Side-chain requirements of a nanobody against a bacterial nucleotidyltransferase domain

A surface that mixes aromatic rings with charged groups poses a double problem, because a binder must cover the nonpolar faces while leaving the polar atoms with partners or access to water. The site considered here, on a bacterial nucleotidyltransferase domain-containing protein, was of this kind: largely helical, with tryptophans and histidines lying among acidic and basic residues.

The target sequence was: MGSLDQATLSADERTVLERFVDTLHLRLGDELDAVWLFGSRARGERVTALSDVDVLVIAKDATWSGSTRIHEALHDVAHEVALSKVAWAFSVHVHDSSWIDQRRAIESFFVAEVDRDHIDLTPA

The starting nanobody sequence was: EVQLVESGGGLVQAGGSLRLSCVASGITLSIFYLAWYRQPPGNERDWVATIFKDYTDYADSVKGRFTVSRDNAKNTLYLQMNSLEPEDTATYYCWDKFNHIWGQGTLVTVSS

Computed backbone of the complex, before any changes:
């Protein structure tokens, strides 16, 4: 609870996020390499109209179809708990580890920000 | 590389209608998670409507007046805007939430 408790998430956003992570763990198993919360919410910044809940999913299948299934998992869990509108606030990024490593090697702004600020949600 | 291009903006009188288009390129079958946003002059960008697979949803301020639809064969998202009011004046953007790409926007001006 420590680092996630410091994120600026509503109770409903936390519920959807936690169920999303659990569902990714269940559906992907060993194909899920990491789930990180990042961006302004992970930094504990004030929520604005433009603030999304930024989540990075690192998965072995980051193809179009793999990414689609990950996005479907988010909306499945939000629908199950009648919080479908909460899912609209999520911004989910799906990449494989090689893409991340390549961006890290060129010091892309995206990966540098994520490496600096993320909260690791990856299931044990 | 995915690109989004909005079109169909212009000047219209209050009570009128306008249809915006957002054409996606660089993908042919993956327009699943798209939204319309608008930015009124001097204000923050506001959500208007979302389409994800078969789900659609609208901001309360436009519900009943605006309709989102898409043509997957043309990789095009549409926003049909009816019963326009001066408060609908804004630059309208489409947003690909799947690829995290914004369009450049199209200006709609509704005169009284």

All structures and effects described here were predicted by a model, and none was tested in the laboratory. Residues are numbered sequentially along each chain, without an antibody numbering scheme.

In the starting complex, the nanobody's CDR1 and CDR2 lay against target Trp64, His71, Glu72, His75, Lys85 and Trp88, while CDR3 spanned the helical surface around Ser67 and the strand carrying Ser91 to His93. Each mutant was made from the best design so far and compared with it.

The Y33W substitution in CDR1 reduced predicted binding. Tyr33 had rested against target His71, His75 and Trp88 and formed a hydrogen bond with His75, whereas the mutant could not be placed reliably on the target. The larger indole, which lacks the phenolic hydroxyl, probably fitted poorly among these rings.

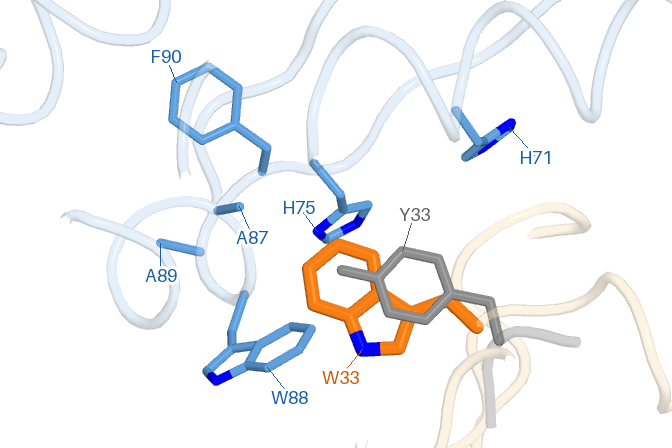
Y33W is overlaid on the earlier pose near target His71, His75 and Trp88, with the old side chain gray, the new one orange and target residues blue. In every panel, a dashed line is a polar contact in that particular model; the text counts only contacts that most of the models share.

With K53Y in CDR2, the nanobody was predicted to bind more weakly. Lys53 had lain along target Glu72 and formed a salt bridge with it. No dependable complex emerged with tyrosine, which suggested that a neutral ring could not replace the positive charge.

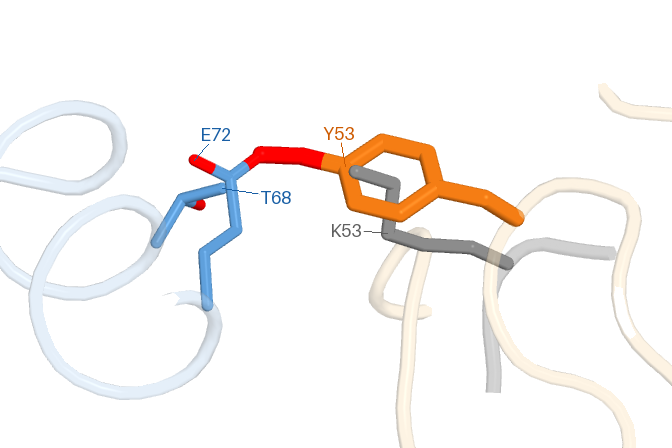
K53Y is shown with target Thr68 and Glu72.

F32Y in CDR1 left predicted binding essentially unchanged. Either ring contacted target Trp64, and elsewhere nanobody Tyr55 gained contact with target His75 and a hydrogen bond to Asp76. These additions brought no evident advantage, and the substitution was not kept.

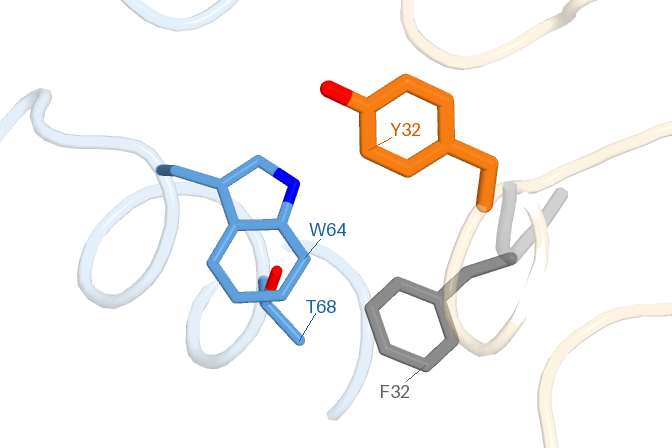
F32Y is shown beside target Trp64 and Thr68.

With D57N in CDR2, computed binding went down. Aspartate had formed a salt bridge with target Lys85 and had both touched and hydrogen-bonded to Trp88, but the mutant's position was uncertain. Because asparagine preserves the shape of aspartate, loss of the charge was the likeliest cause.

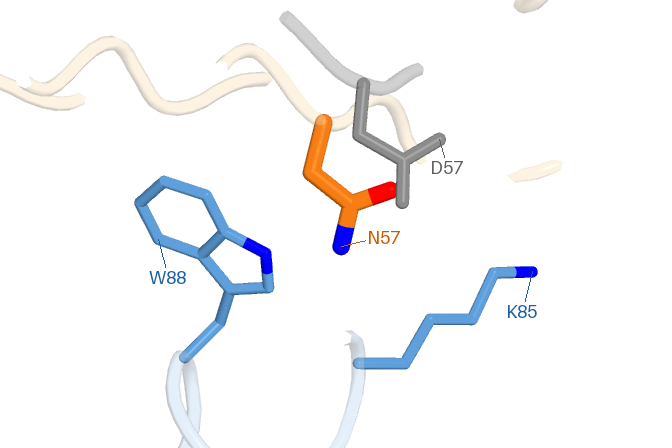
D57N appears with target Lys85 and Trp88.

The double mutant Y33N+D57L was predicted to bind more weakly. It removed both the ring lying against target His71, His75 and Trp88 and the carboxylate paired with Lys85, and gave no trustworthy binding geometry. The contributions of the two substitutions could not be separated.

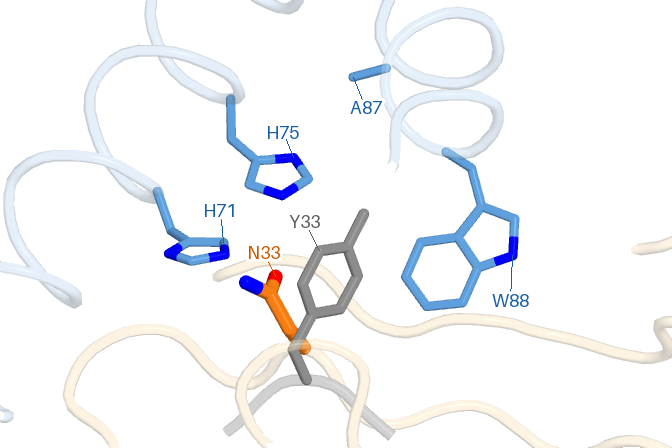
Y33N is drawn among target His71, His75, Ala87 and Trp88.

S30D+Y33W, both in CDR1, was expected to hurt binding. Nanobody Ser30 had made no persistent contact with the target, and the mutant had no well-defined placement. Y33W alone had behaved similarly, so the added aspartate evidently did not compensate for it.

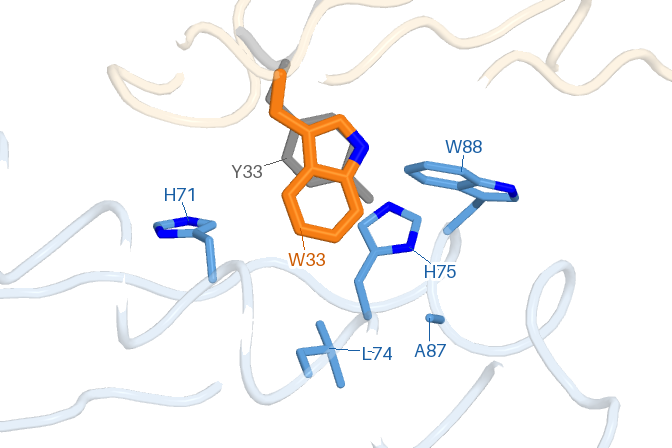
Y33W from this pair is shown with target His71, Leu74, His75 and Trp88.

After K97R in CDR3, predicted binding was about the same. Lysine had hydrogen-bonded to the backbone of target Trp88, while arginine also reached the backbone of Ala87 and Phe90 and leaned against Trp88. A guanidinium group can serve several acceptors, but the cost of desolvating them may have offset the gain. Lysine was retained.

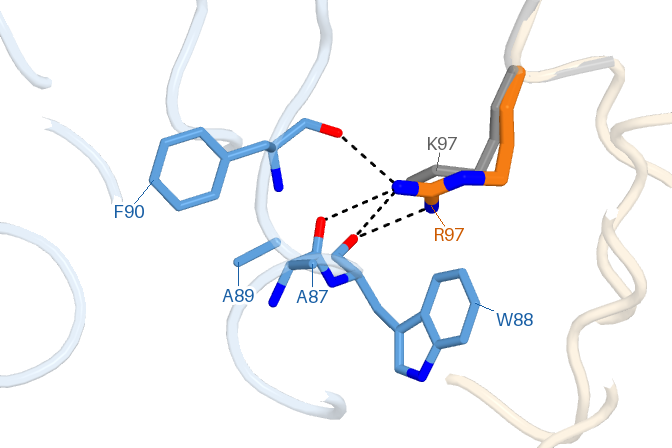
K97R is shown alongside target Ala87, Trp88, Ala89 and Phe90.

F98S in CDR3 was predicted to impair binding. Phe98 had covered a patch formed by target Trp64, Ser67, Thr68 and His71, and with serine the complex could not be modelled with confidence. A small polar side chain presumably left too much of this patch uncovered.

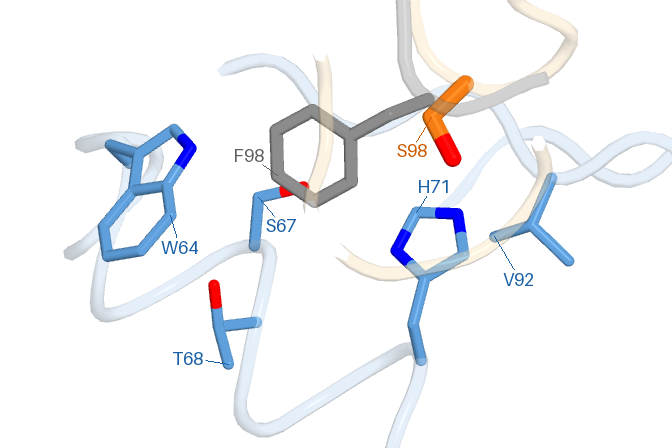
F98S appears with target Trp64, Ser67, Thr68 and His71.

For Y33K, computed binding went down, and no reliable arrangement of the two proteins was found. Lysine can donate hydrogen bonds, but its flexible, charged chain was probably a poor replacement for a flat ring against target His71, His75 and Trp88.

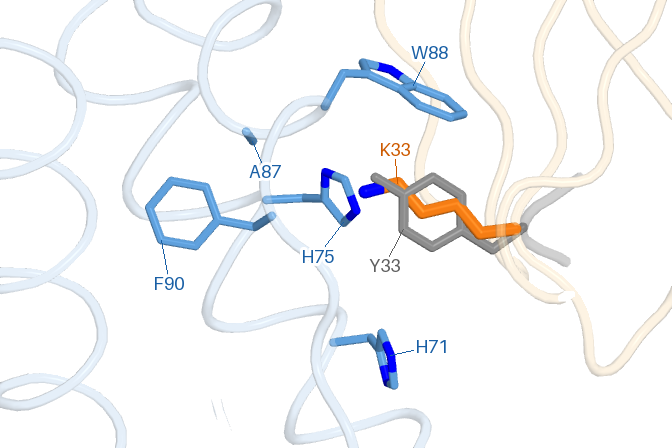
Y33K is drawn with target His71, His75, Trp88 and Phe90.

The CDR1 combination L29F+Y33W reduced predicted binding. Leu29 had only grazed target Trp64, and the mutant's placement was too uncertain to show whether phenylalanine reached further. Y33W could account for the result by itself, so little was learned about position 29.

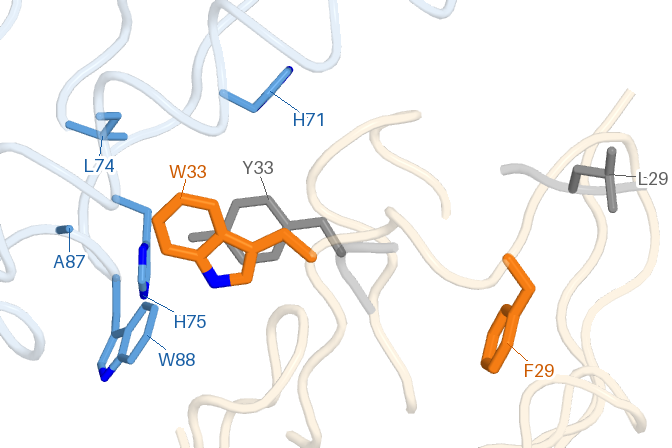
L29F+Y33W is shown with target His71, Leu74, His75 and Trp88.

F52Y in CDR2 was expected to hurt binding. Phe52 had sat against target His71, Glu72 and His75, and the addition of a single hydroxyl left the complex poorly defined. The tip of the ring may have had too little room for a polar group, or no partner for it.

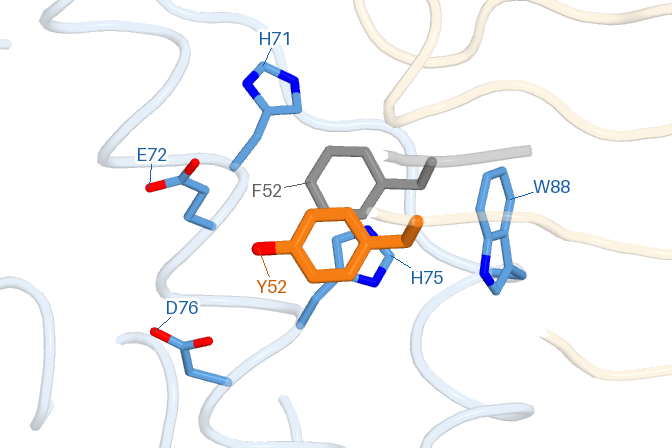
F52Y is shown with target His71, Glu72, His75 and Asp76.

The Y33S mutant was predicted to bind more weakly and lacked a convincing binding mode. Serine keeps a hydroxyl but holds it close to the backbone. It was therefore unlikely to reproduce either the hydrogen bond to target His75 or the ring's contacts with His71 and Trp88.

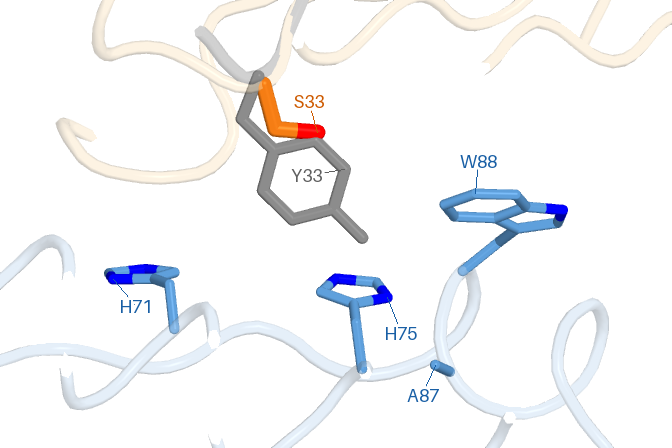
Y33S is overlaid on the earlier pose beside target His71, His75, Ala87 and Trp88.

Y33L+F98E was predicted to impair binding, and the mutant could not be positioned with any certainty. It removed two rings that shared target His71 and between them covered Trp64, His75 and Trp88. Leucine cannot supply tyrosine's hydrogen bond, and glutamate is costly to bury, so either could have contributed. The starting sequence remained the best design so far.

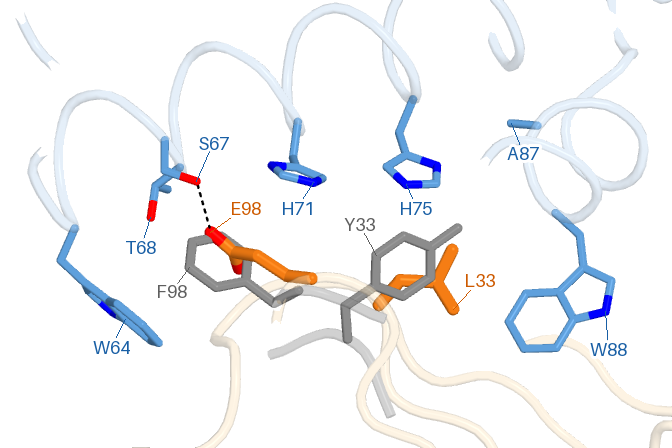
Y33L+F98E appears with target Trp64, Thr68, His71, His75 and Trp88.

With F98M, predicted binding was improved. Methionine kept the contacts with target Trp64, Ser67 and His71 but not that with Thr68, while Glu44 of the nanobody framework came to lie against target Ala49. Unlike serine or glutamate, methionine preserves nonpolar bulk, and its flexible chain may have followed the helical surface more easily than a rigid ring. The substitution was carried forward.

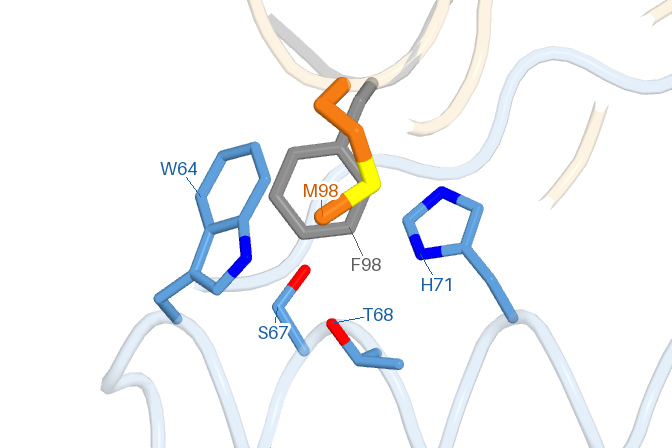
F98M is drawn with target Trp64, Ser67, Thr68 and His71.

The CDR2 pair T50L+F52W made no appreciable difference to computed binding. Leucine touched target Trp88 as threonine had, and tryptophan met His71, Glu72 and His75 as phenylalanine had, while nanobody Glu44 lost its contact with target Ala49. Tolerance of an indole at position 52, at least alongside Leu50, suggested that tyrosine's difficulty lay in the placement of its hydroxyl more than in overall size. Neither substitution was kept.

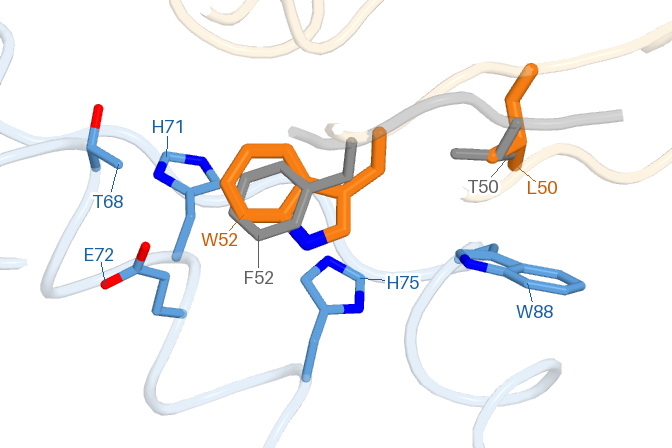
T50L+F52W is shown with target His71, Glu72, His75 and Trp88.

I51K in CDR2 was expected neither to help nor to hurt. Position 51 made no lasting contact with the target as either isoleucine or lysine, which probably explained its indifference to charge. Elsewhere, nanobody Ile31 met target Thr68 and nanobody Tyr55 met target His75 and Trp88, without apparent benefit. Isoleucine was retained.

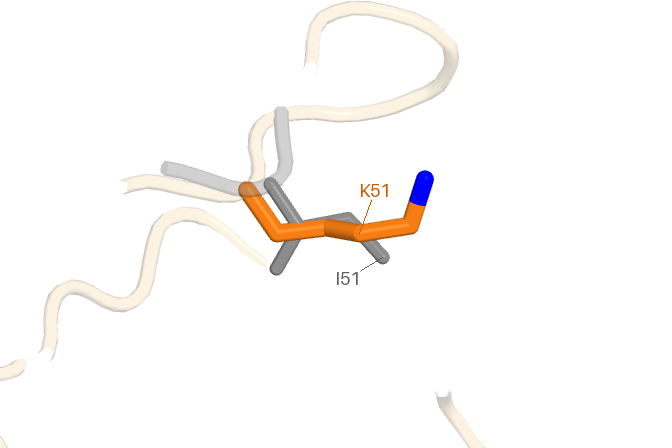
I51K is shown with no target residue near enough to be drawn.

When Y33W was introduced into the design carrying Met98, computed binding went down sharply. Tyr33 had still been lying against target His71, His75 and Trp88 and hydrogen-bonding to His75, and tryptophan again gave no credible complex. The preference for tyrosine thus persisted after the change in CDR3.

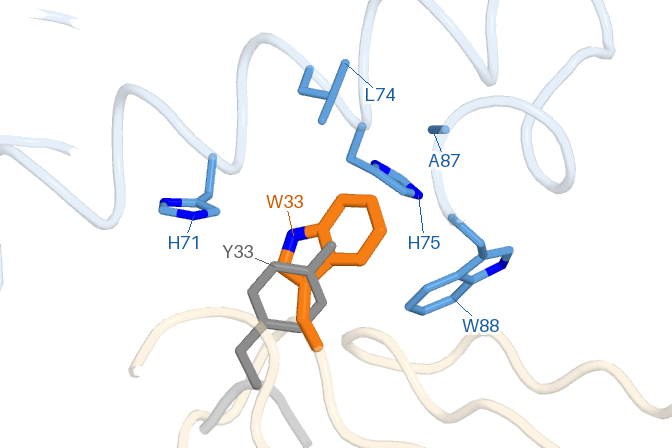
Y33W is drawn with target His71, Leu74, His75, Ala87 and Trp88.

The double mutant L29W+K97H was predicted to bind more tightly. Leu29 had no consistent contact in the preceding design, whereas Trp29 lay against target Trp64. His97 gave up lysine's hydrogen bonds to the backbone of target Trp88 and Phe90 and only brushed His71, Trp88, Phe90 and Val92, and nanobody His100 no longer rested on target Ser91. The pairing of two indoles was a plausible source of the gain, as was removal of a charge from aromatic surroundings, but neither substitution was examined alone. Both were carried forward.

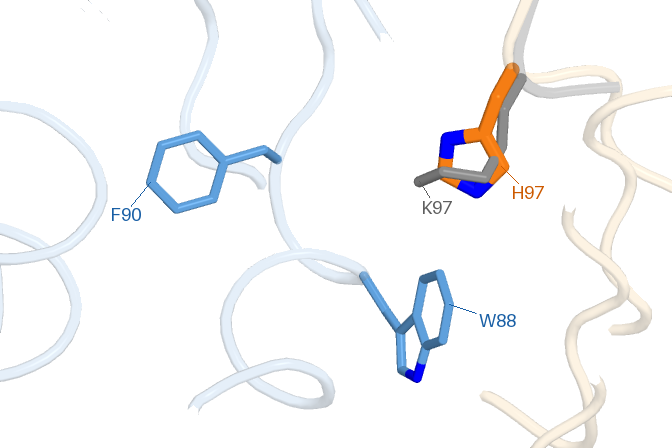
K97H from this pair is shown beside target Trp88 and Phe90.

With T50A in CDR2, computed binding went up. Alanine still touched target Trp88, and the changes appeared elsewhere. Nanobody Phe52 reached target Thr68, and nanobody Tyr55 settled against target His75 and hydrogen-bonded to Asp76. In exchange, nanobody Phe32 and Met98 lost contact with target Thr68 and Ser67, respectively, and nanobody Asp57 lost its salt bridge to target Lys85. Since leucine at position 50 had brought no gain when paired with Trp52, the smaller side chain may have let the nanobody seat itself more favorably around Trp88. The substitution was kept.

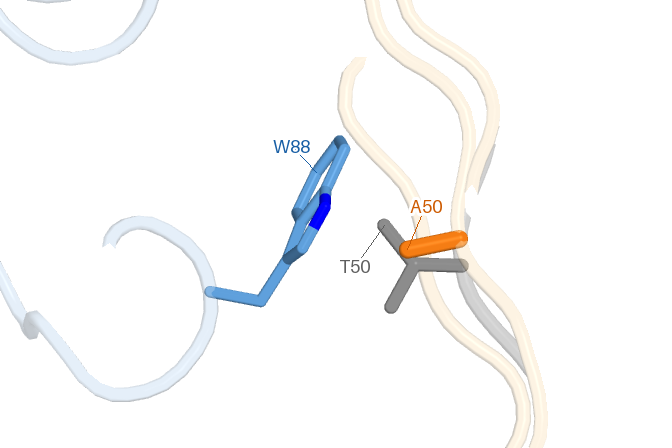
T50A is shown with target Trp88.

The best design overall was L29W+T50A+K97H+F98M, which was predicted to bind far more tightly than the starting nanobody and had a confidently modelled interface. Its sequence was: EVQLVESGGGLVQAGGSLRLSCVASGITWSIFYLAWYRQPPGNERDWVAAIFKDYTDYADSVKGRFTVSRDNAKNTLYLQMNSLEPEDTATYYCWDHMNHIWGQGTLVTVSS

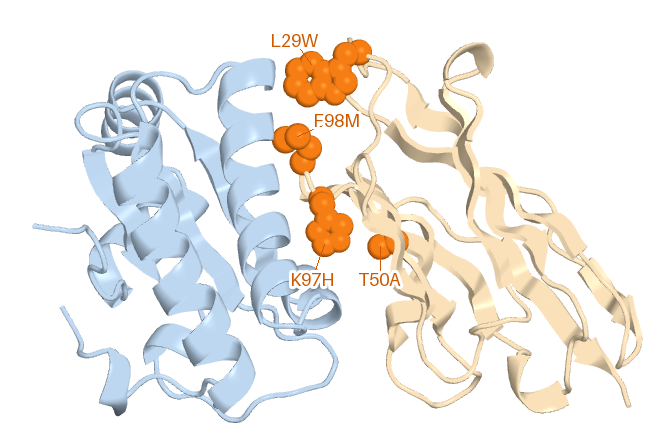
The whole final complex is shown with the target pale blue, the nanobody pale orange and the side chains that differ from the start as orange spheres.

Taken together, the predictions favored an aromatic core against target His71, His75 and Trp88. Nanobody position 33 called for tyrosine, apparently for both its ring and its hydrogen bond, and position 52 for phenylalanine, with tryptophan tolerated in one combination. Beside this core they favored a positive Lys53 facing target Glu72 and a carboxylate at position 57. In the final complex Asp57 hydrogen-bonded to target Ser84 and Trp88 while nanobody Asp60 paired with target Lys85, so the value of Asp57 may have extended beyond its original salt bridge. Nanobody Trp47, Tyr55 and His100 also contributed contacts, although they were never varied.

Around target Trp64, the predictions favored a flexible nonpolar methionine at nanobody position 98, together with Trp29, whose benefit was seen only in combination with His97. Against target Trp88 they favored a small alanine at position 50. They argued against replacing Tyr33 even with another large ring, adding a hydroxyl to Phe52, neutralizing Lys53 or Asp57, or placing a small polar residue at position 98. Extra contacts alone, such as those made by Arg97, were not enough to improve predicted binding.